Engineer: The target is a Halobacterial output domain-containing protein from Haloprofundus: MDDSAAALSESAVHAARWDESTPPSTAAAVAVAEAKGVDPTEMKQLYRFVDPDALDALFVDRSAASVAFGLSGYEVLVTSAGDVFVFDEHTERVR

The starting binder is a nanobody: DVQLVESGGGLVQPGGSLRLSCAASGFTSGIVAPGWFRQAPGKEREFIGAIAIRTGQTFYAVSVKGRFTISRDNSKNTLYLQMNSLRPEDTAVYYCAADEKGRRPGDFKRYWGQGTLVTVSS

Predicted starting complex, target first:
């Protein structure tokens, strides 16, 4: 019943990592841009929909173990362990 | 000065619902992501969720996604946590928190409320 993050990782259409040189907000934006097939120079358009300060604040002290949110038609999962998983929103709407 | 005061905790049966409130005062324009944490006895404090003030986007811990909903009343500067389908393992002290941007990019200061107890009894 637990390990729902592991089950979600097997369903991801794209995966990436964040670390001290690539904060969660950057990693999530890049991962979604790659899943969407857009040019990296258009990454700033994604920040209109997610506040990078808000997302990055959640991970500063390890207190946010895993968070999920929507970005540009995708569901994104970010973990404190450095994972970023991107899921196609349409798979959740098939029900 | 930033102050956060939680209310709405109490005893509830498994499967029940409860709504917590967090009255905030002293917020500056630098506050970015108020939210909720909890701490069960003998465990480390656990992130529940947050709401970005600028965009209204919500973020949830995987453990509560689909059961808990965060909302904000802009007119009263009040943050809410709606908890549904409660389980005994949701028993904890629930804390409201807010992060304020510091002077440097990426620097944040976190403020905490005193907590409100939620007990889910089988």
């Amino acid at each position: 019943m637990d390990d729902s993050a592991a089950a979600l990782s097997e369903s991801a259409v794209h995966a990436a990592r964040w670390d001290e040189s690539t904060p969660p907000s950057t990693a999530a934006a890049v991962a979604v841009a790659e899943a969407k097939g857009v040019d990296p120079t258009e990454m700033k358009q994604l920040y209109r929909f997610v506040d990078p300060d808000a997302l990055d604040a959640l991970f500063v002290d390890r207190s946010a173990a895993s968070v999920a949110f929507g970005l540009s038609g995708y569901e994104v999962l970010v973990t404190s362990a450095g994972d970023v998983f991107v899921f196609d929103e349409h798979t959740e709407r098939v029900r | 000065d930033v102050q956060l005061v939680e209310s709405g905790g109490g005893l509830v049966q498994p499967g029940g619902s409860l709504r917590l409130s967090c009255a905030a005062s002293g917020f500056t324009s630098g506050i970015v992501a108020p939210g909720w944490f909890r701490q069960a006895p003998g465990k480390e404090r656990e992130f529940i969720g947050a709401i970005a003030i600028r965009t209204g986007q919500t973020f949830y811990a995987v453990s509560v996604k689909g059961r808990f909903t965060i909302s904000r009343d802009n007119s009263k500067n009040t943050l809410y946590l709606q908890m549904n389908s409660l389980r005994p393992e949701d028993t904890a002290v629930y804390y409201c928190a807010a992060d304020e941007k510091g002077r440097r990019p990426g620097d944040f200061k976190r403020y905490w409320g005193q907590g409100t107890l939620v007990t889910v009894s089988s």

Where do they meet?

Analyst: All structures and outcomes here are computed predictions, not measurements. Numbering is sequential along each chain. Binder Phe47 and Phe59 cover a hydrophobic patch including target Val50, Leu55, Leu58, Val67 and Phe69, while binder Tyr60 pairs backbones with target Ala68. Nearby, binder Arg54, Lys101 and Arg110 form salt bridges with target Asp51, Asp53 and Asp61, respectively.

Engineer: What consequence does the replacement R110F have for binding?

Analyst: Predicted binding is about unchanged. This CDR3 arginine gives up its salt bridge and hydrogen bonds to target Ala57 and Ser63. The new ring rests against target Asp61, perhaps compensating. The start remains the running best.

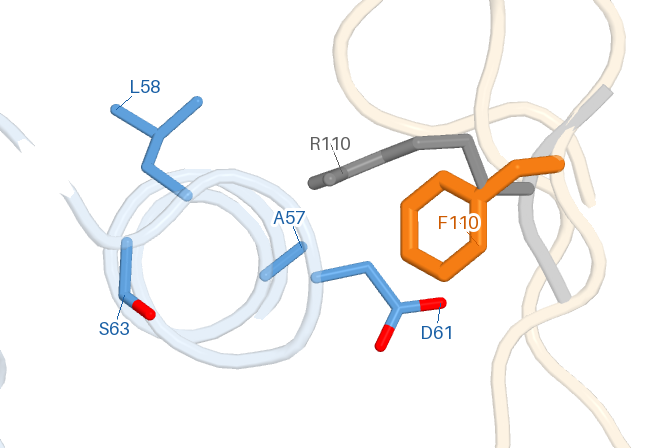
R110F beside target Ala57, Asp61 and Ser63, with the old side chain gray, the new one orange and target residues blue. Throughout, dashed lines are the polar contacts of just the one model drawn; the text follows the consensus of the predictions, so the two can differ.

Engineer: Does D99E disrupt association with the target?

Analyst: No, modelled association is essentially unaffected, and the mutant is set aside. Either acid in this CDR3 position touches target Ala57, so extra length seems to offer little.

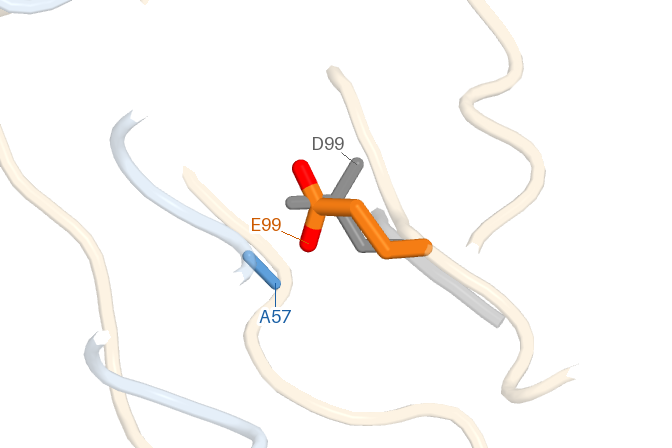
D99E beside target Ala57.

Engineer: Do A50S, A52M and F108I reduce affinity?

Analyst: Yes, predicted affinity falls sharply, and the mutant cannot be placed reliably. Originally, both CDR2 alanines graze the target, and CDR3 Phe108 lies against target Asp53, Ala57 and Val60. Crowding or loss of the ring could be responsible.

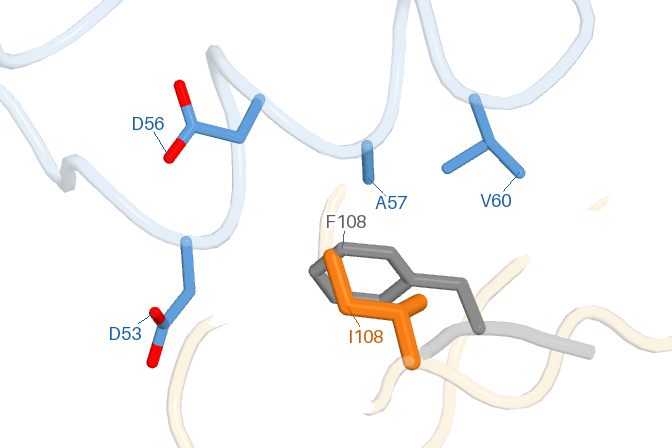
F108I beside target Asp53, Ala57 and Val60.

Engineer: What does Q57L do to binding?

Analyst: Predicted binding becomes stronger, making this the running best. The CDR2 glutamine's hydrogen bond to the target Gly70 backbone goes, but leucine keeps target Val50 and Phe69 and adds Phe49. Binder Thr55 also gains a hydrogen bond to that phenylalanine's backbone. A nonpolar side chain apparently suits these greasy neighbors.

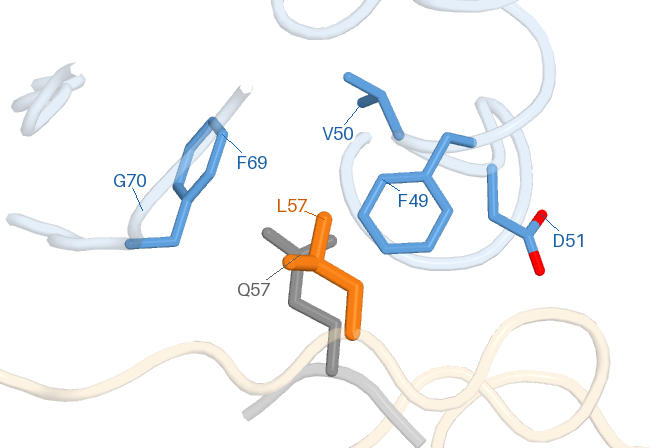
Q57L beside target Phe49, Val50, Phe69 and Gly70.

Engineer: Do R54K, T58L and R110F disrupt association?

Analyst: No, association is predicted to improve, and all three join the running best. In CDR2, Lys54 touches target Asp51 without arginine's salt bridge, and position 58 stays peripheral. Binder Phe110 trades a hydrogen bond with target Ser63 for packing against Asp61 and Arg62, a loop that binder Ala33, Arg45 and Phe47 now also engage. R110F alone was neutral earlier, so no single replacement can take the credit.

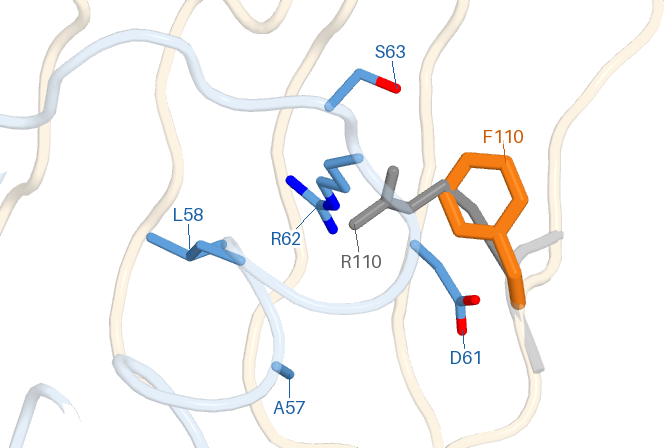
R110F beside target Asp61, Arg62 and Ser63.

Engineer: Do A33Q and T55N lower affinity?

Analyst: Yes, expected affinity drops greatly, with no dependable pose. CDR1 Ala33 sits against target Ala54, where glutamine may not fit, and asparagine may disturb binder Thr55's hold on target Phe49. Neither is kept.

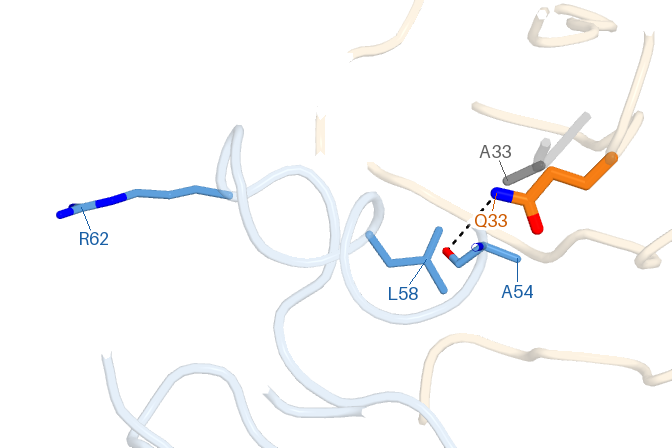
A33Q beside target Ala54, Leu58 and Arg62.

Engineer: How do K54T, D99M and K101H affect binding?

Analyst: Modelled binding becomes weaker. Binder Thr54 gains a hydrogen bond to target Asp51, and binder Met99 reaches target Leu58. However, the salt bridges from binder Asp99 to target Arg62 and binder Lys101 to target Asp53 vanish, possibly outweighing those gains.

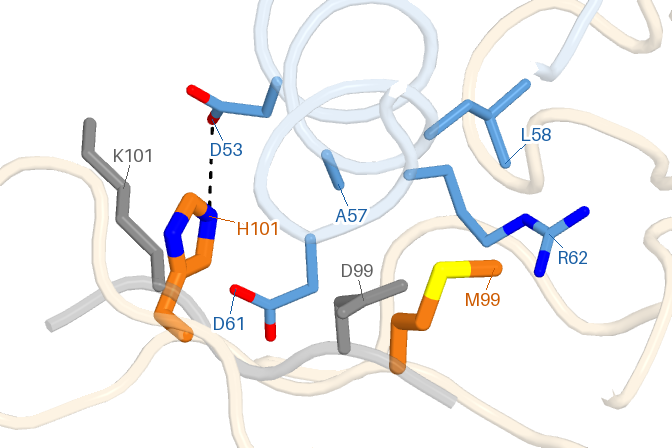
D99M and K101H beside target Asp53, Ala57, Leu58 and Arg62.

Engineer: Does A52T disrupt association?

Analyst: Yes, severely, in the prediction. The alanine touches target Asp51, and threonine also presses on target Ala54, while several binder contacts with target Asp61 and Arg62 disappear. A branched side chain may be too bulky here, shifting the binder.

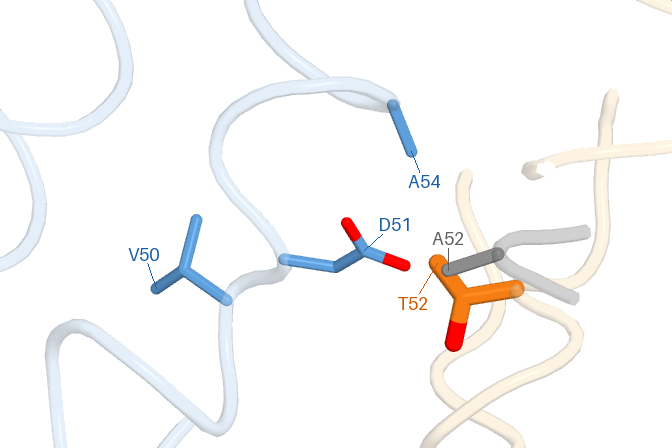
A52T beside target Val50, Asp51 and Ala54.

Engineer: Do G35D and F108E reduce affinity?

Analyst: Yes, computed affinity falls steeply, and no trustworthy pose emerges. CDR1 Gly35 only brushes target Arg62, whereas binder Phe108 covers target Asp53, Ala57 and Val60. Removing that ring and adding two acids near an acidic surface plausibly costs packing and brings repulsion.

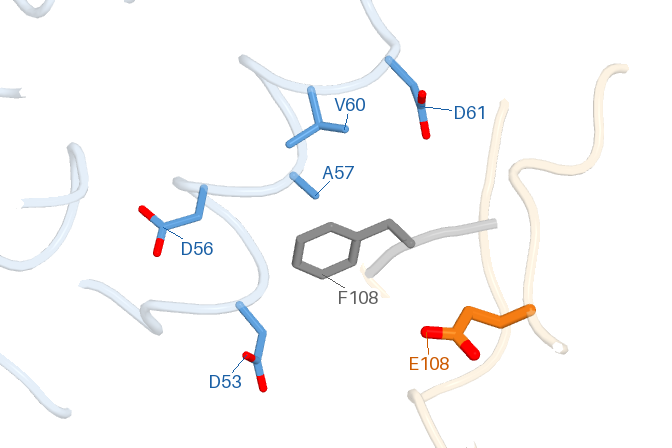
F108E, laid onto the earlier design's pose, beside target Asp53, Asp56, Val60 and Asp61.

Engineer: What consequence does L57I have?

Analyst: Predicted binding becomes much weaker, so leucine stays. Both isomers touch target Phe49, Val50 and Phe69, so local contacts don't explain it. Distant contacts with target Asp61 and Arg62 are lost; branching nearer the backbone might alter how the binder sits.

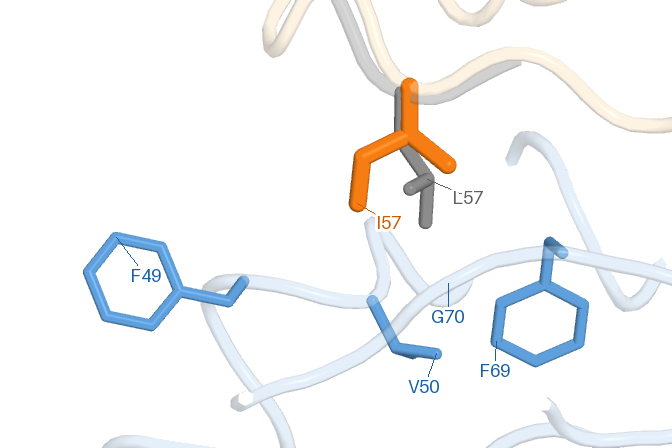
L57I beside target Phe49, Val50 and Phe69.

Engineer: Do V32I, I53V and F59Y disrupt association?

Analyst: Yes, modelled association suffers badly. CDR1 position 32 keeps its contacts, and CDR2 position 53 loses only a marginal one. Binder Tyr59 retains phenylalanine's hydrophobic partners and adds a hydrogen bond to the target Val50 backbone. Burying its hydroxyl may cost more than that bond repays, though its effect isn't isolated.

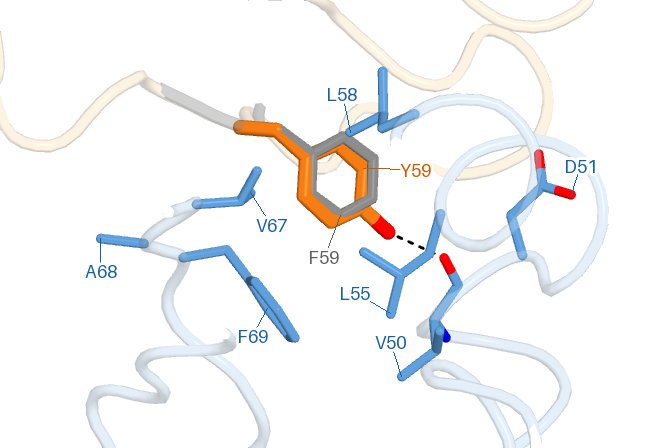
F59Y beside target Val50, Leu55, Leu58, Val67 and Phe69.

Engineer: Do G30N, P34V and D99Y reduce affinity?

Analyst: No, they leave predicted affinity about as is, and aren't kept. Neither new CDR1 residue steadily touches the target. Binder Tyr99 loses the salt bridge to target Arg62, but removes a like charge near target Asp61 and reaches Leu58. Binder Ala33, Arg45 and Phe47 lose their loop contacts here too, so that loss alone probably doesn't explain the earlier drops.

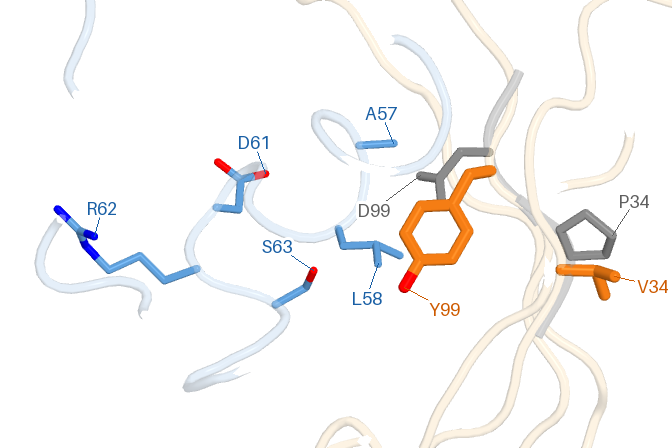
D99Y and P34V beside target Ala57, Leu58, Asp61 and Arg62.

Engineer: What do A97G, F108Y and F110N do to binding?

Analyst: Predicted binding hardly changes, and the running best stands. In CDR3, position 97 loses a backbone hydrogen bond to target Arg62, and Asn110 largely lets go of that loop. Binder Tyr108 loses target Val60 but hydrogen-bonds to the target Asp53 backbone, which may compensate.

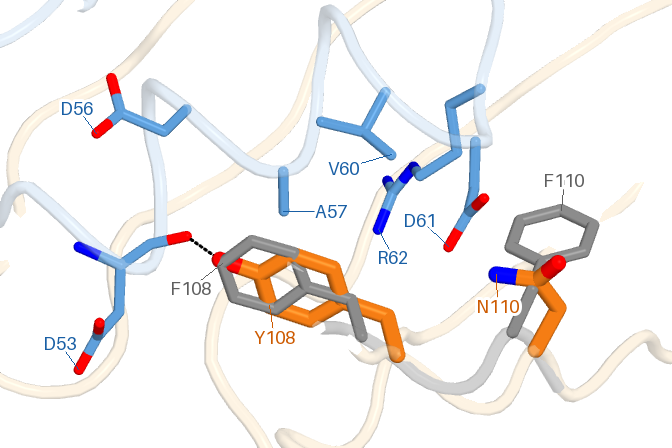
F108Y and F110N beside target Asp53, Ala57, Val60 and Asp61.

Engineer: Do L57F and F59M disrupt association?

Analyst: Yes, a large disruption is predicted. Both positions keep their partners, and binder Met59 adds target Ala54, so local contacts give no clear reason. Side-chain shape may matter as much as hydrophobicity on this patch.

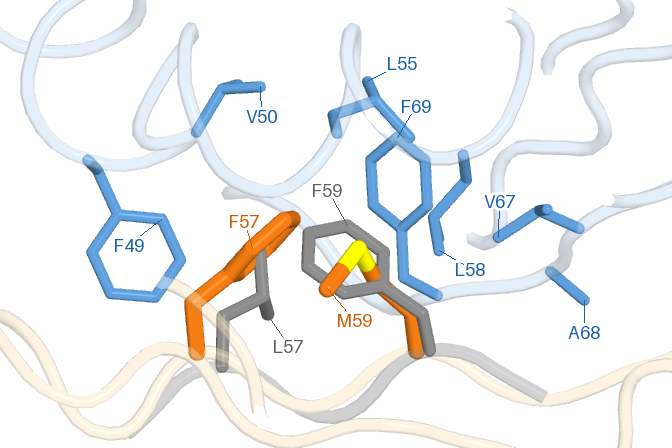
F59M and L57F beside target Phe49, Val50, Leu58 and Phe69.

Engineer: Do V32T and L57M lower affinity?

Analyst: Yes, expected affinity is far lower. Binder Val32 nestles against target Asp53 and Ala54, which the more polar threonine only skims. Methionine keeps leucine's partners but is more flexible. Either replacement could be responsible.

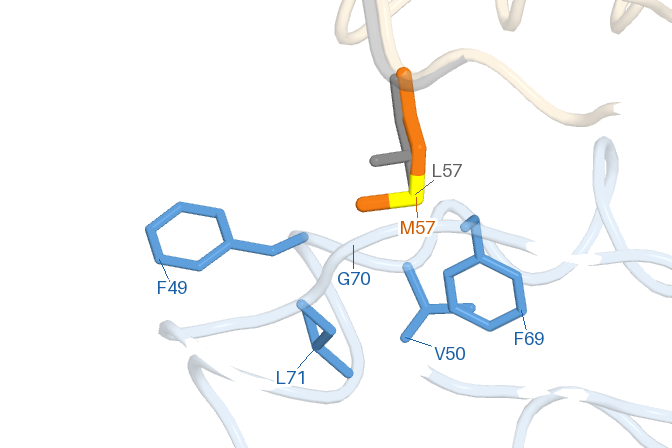
L57M beside target Phe49, Val50 and Phe69.

Engineer: What consequence do A52S and D99I have?

Analyst: Predicted binding becomes stronger, and both enter the running best. Binder Ser52 adds a hydrogen bond to target Asp51 without threonine's extra methyl. Binder Ile99 still touches target Ala57, shedding both the salt bridge to target Arg62 and the likely repulsion from Asp61. Their contributions can't be separated.

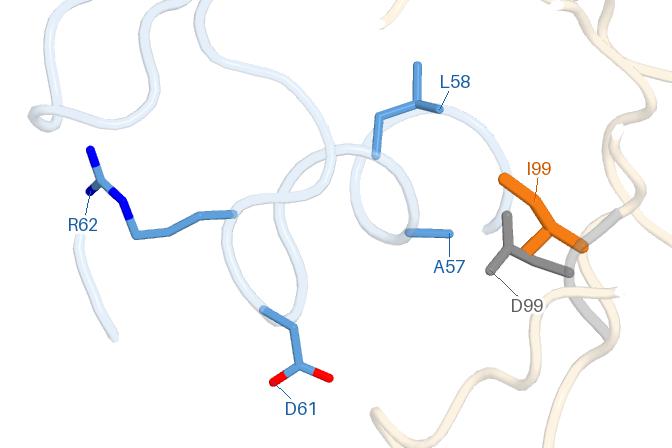
D99I beside target Ala57, Leu58, Asp61 and Arg62.

Engineer: Which design is best overall?

Analyst: The one carrying A52S, R54K, Q57L, T58L, D99I and R110F. It has a confidently modelled interface and is predicted to bind far better than the start: DVQLVESGGGLVQPGGSLRLSCAASGFTSGIVAPGWFRQAPGKEREFIGAISIKTGLLFYAVSVKGRFTISRDNSKNTLYLQMNSLRPEDTAVYYCAAIEKGRRPGDFKFYWGQGTLVTVSS

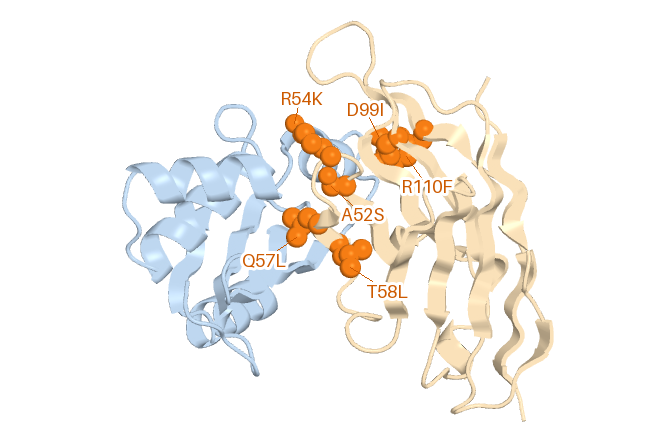
The final complex, with the target pale blue, the binder pale orange and side chains that differ from the start as orange spheres.

Engineer: What does this target want from a binder?

Analyst: The predictions favor closely fitted hydrophobic side chains: binder Leu57 on target Phe49, Val50 and Phe69, with binder Phe59 and Phe47 over target Leu58 and Val67. Leucine at 57 is the only gain traced to a single replacement.

Around that core, they favor small residues at binder 33 and 52, with serine at 52 bonding to target Asp51. The best design also keeps an aromatic ring at binder 108, binder Tyr60's backbone pairing, and salt bridges from binder Lys101 and Lys65 to target Asp53 and Glu75. Binder positions 99 and 110 appear more tolerant.

They disfavor threonine at binder 52 and isoleucine at 57. With less certainty, because the replacements come in groups, they also disfavor other substitutes for binder Leu57 or Phe59, bulk at 33, and acids at 35 and 108.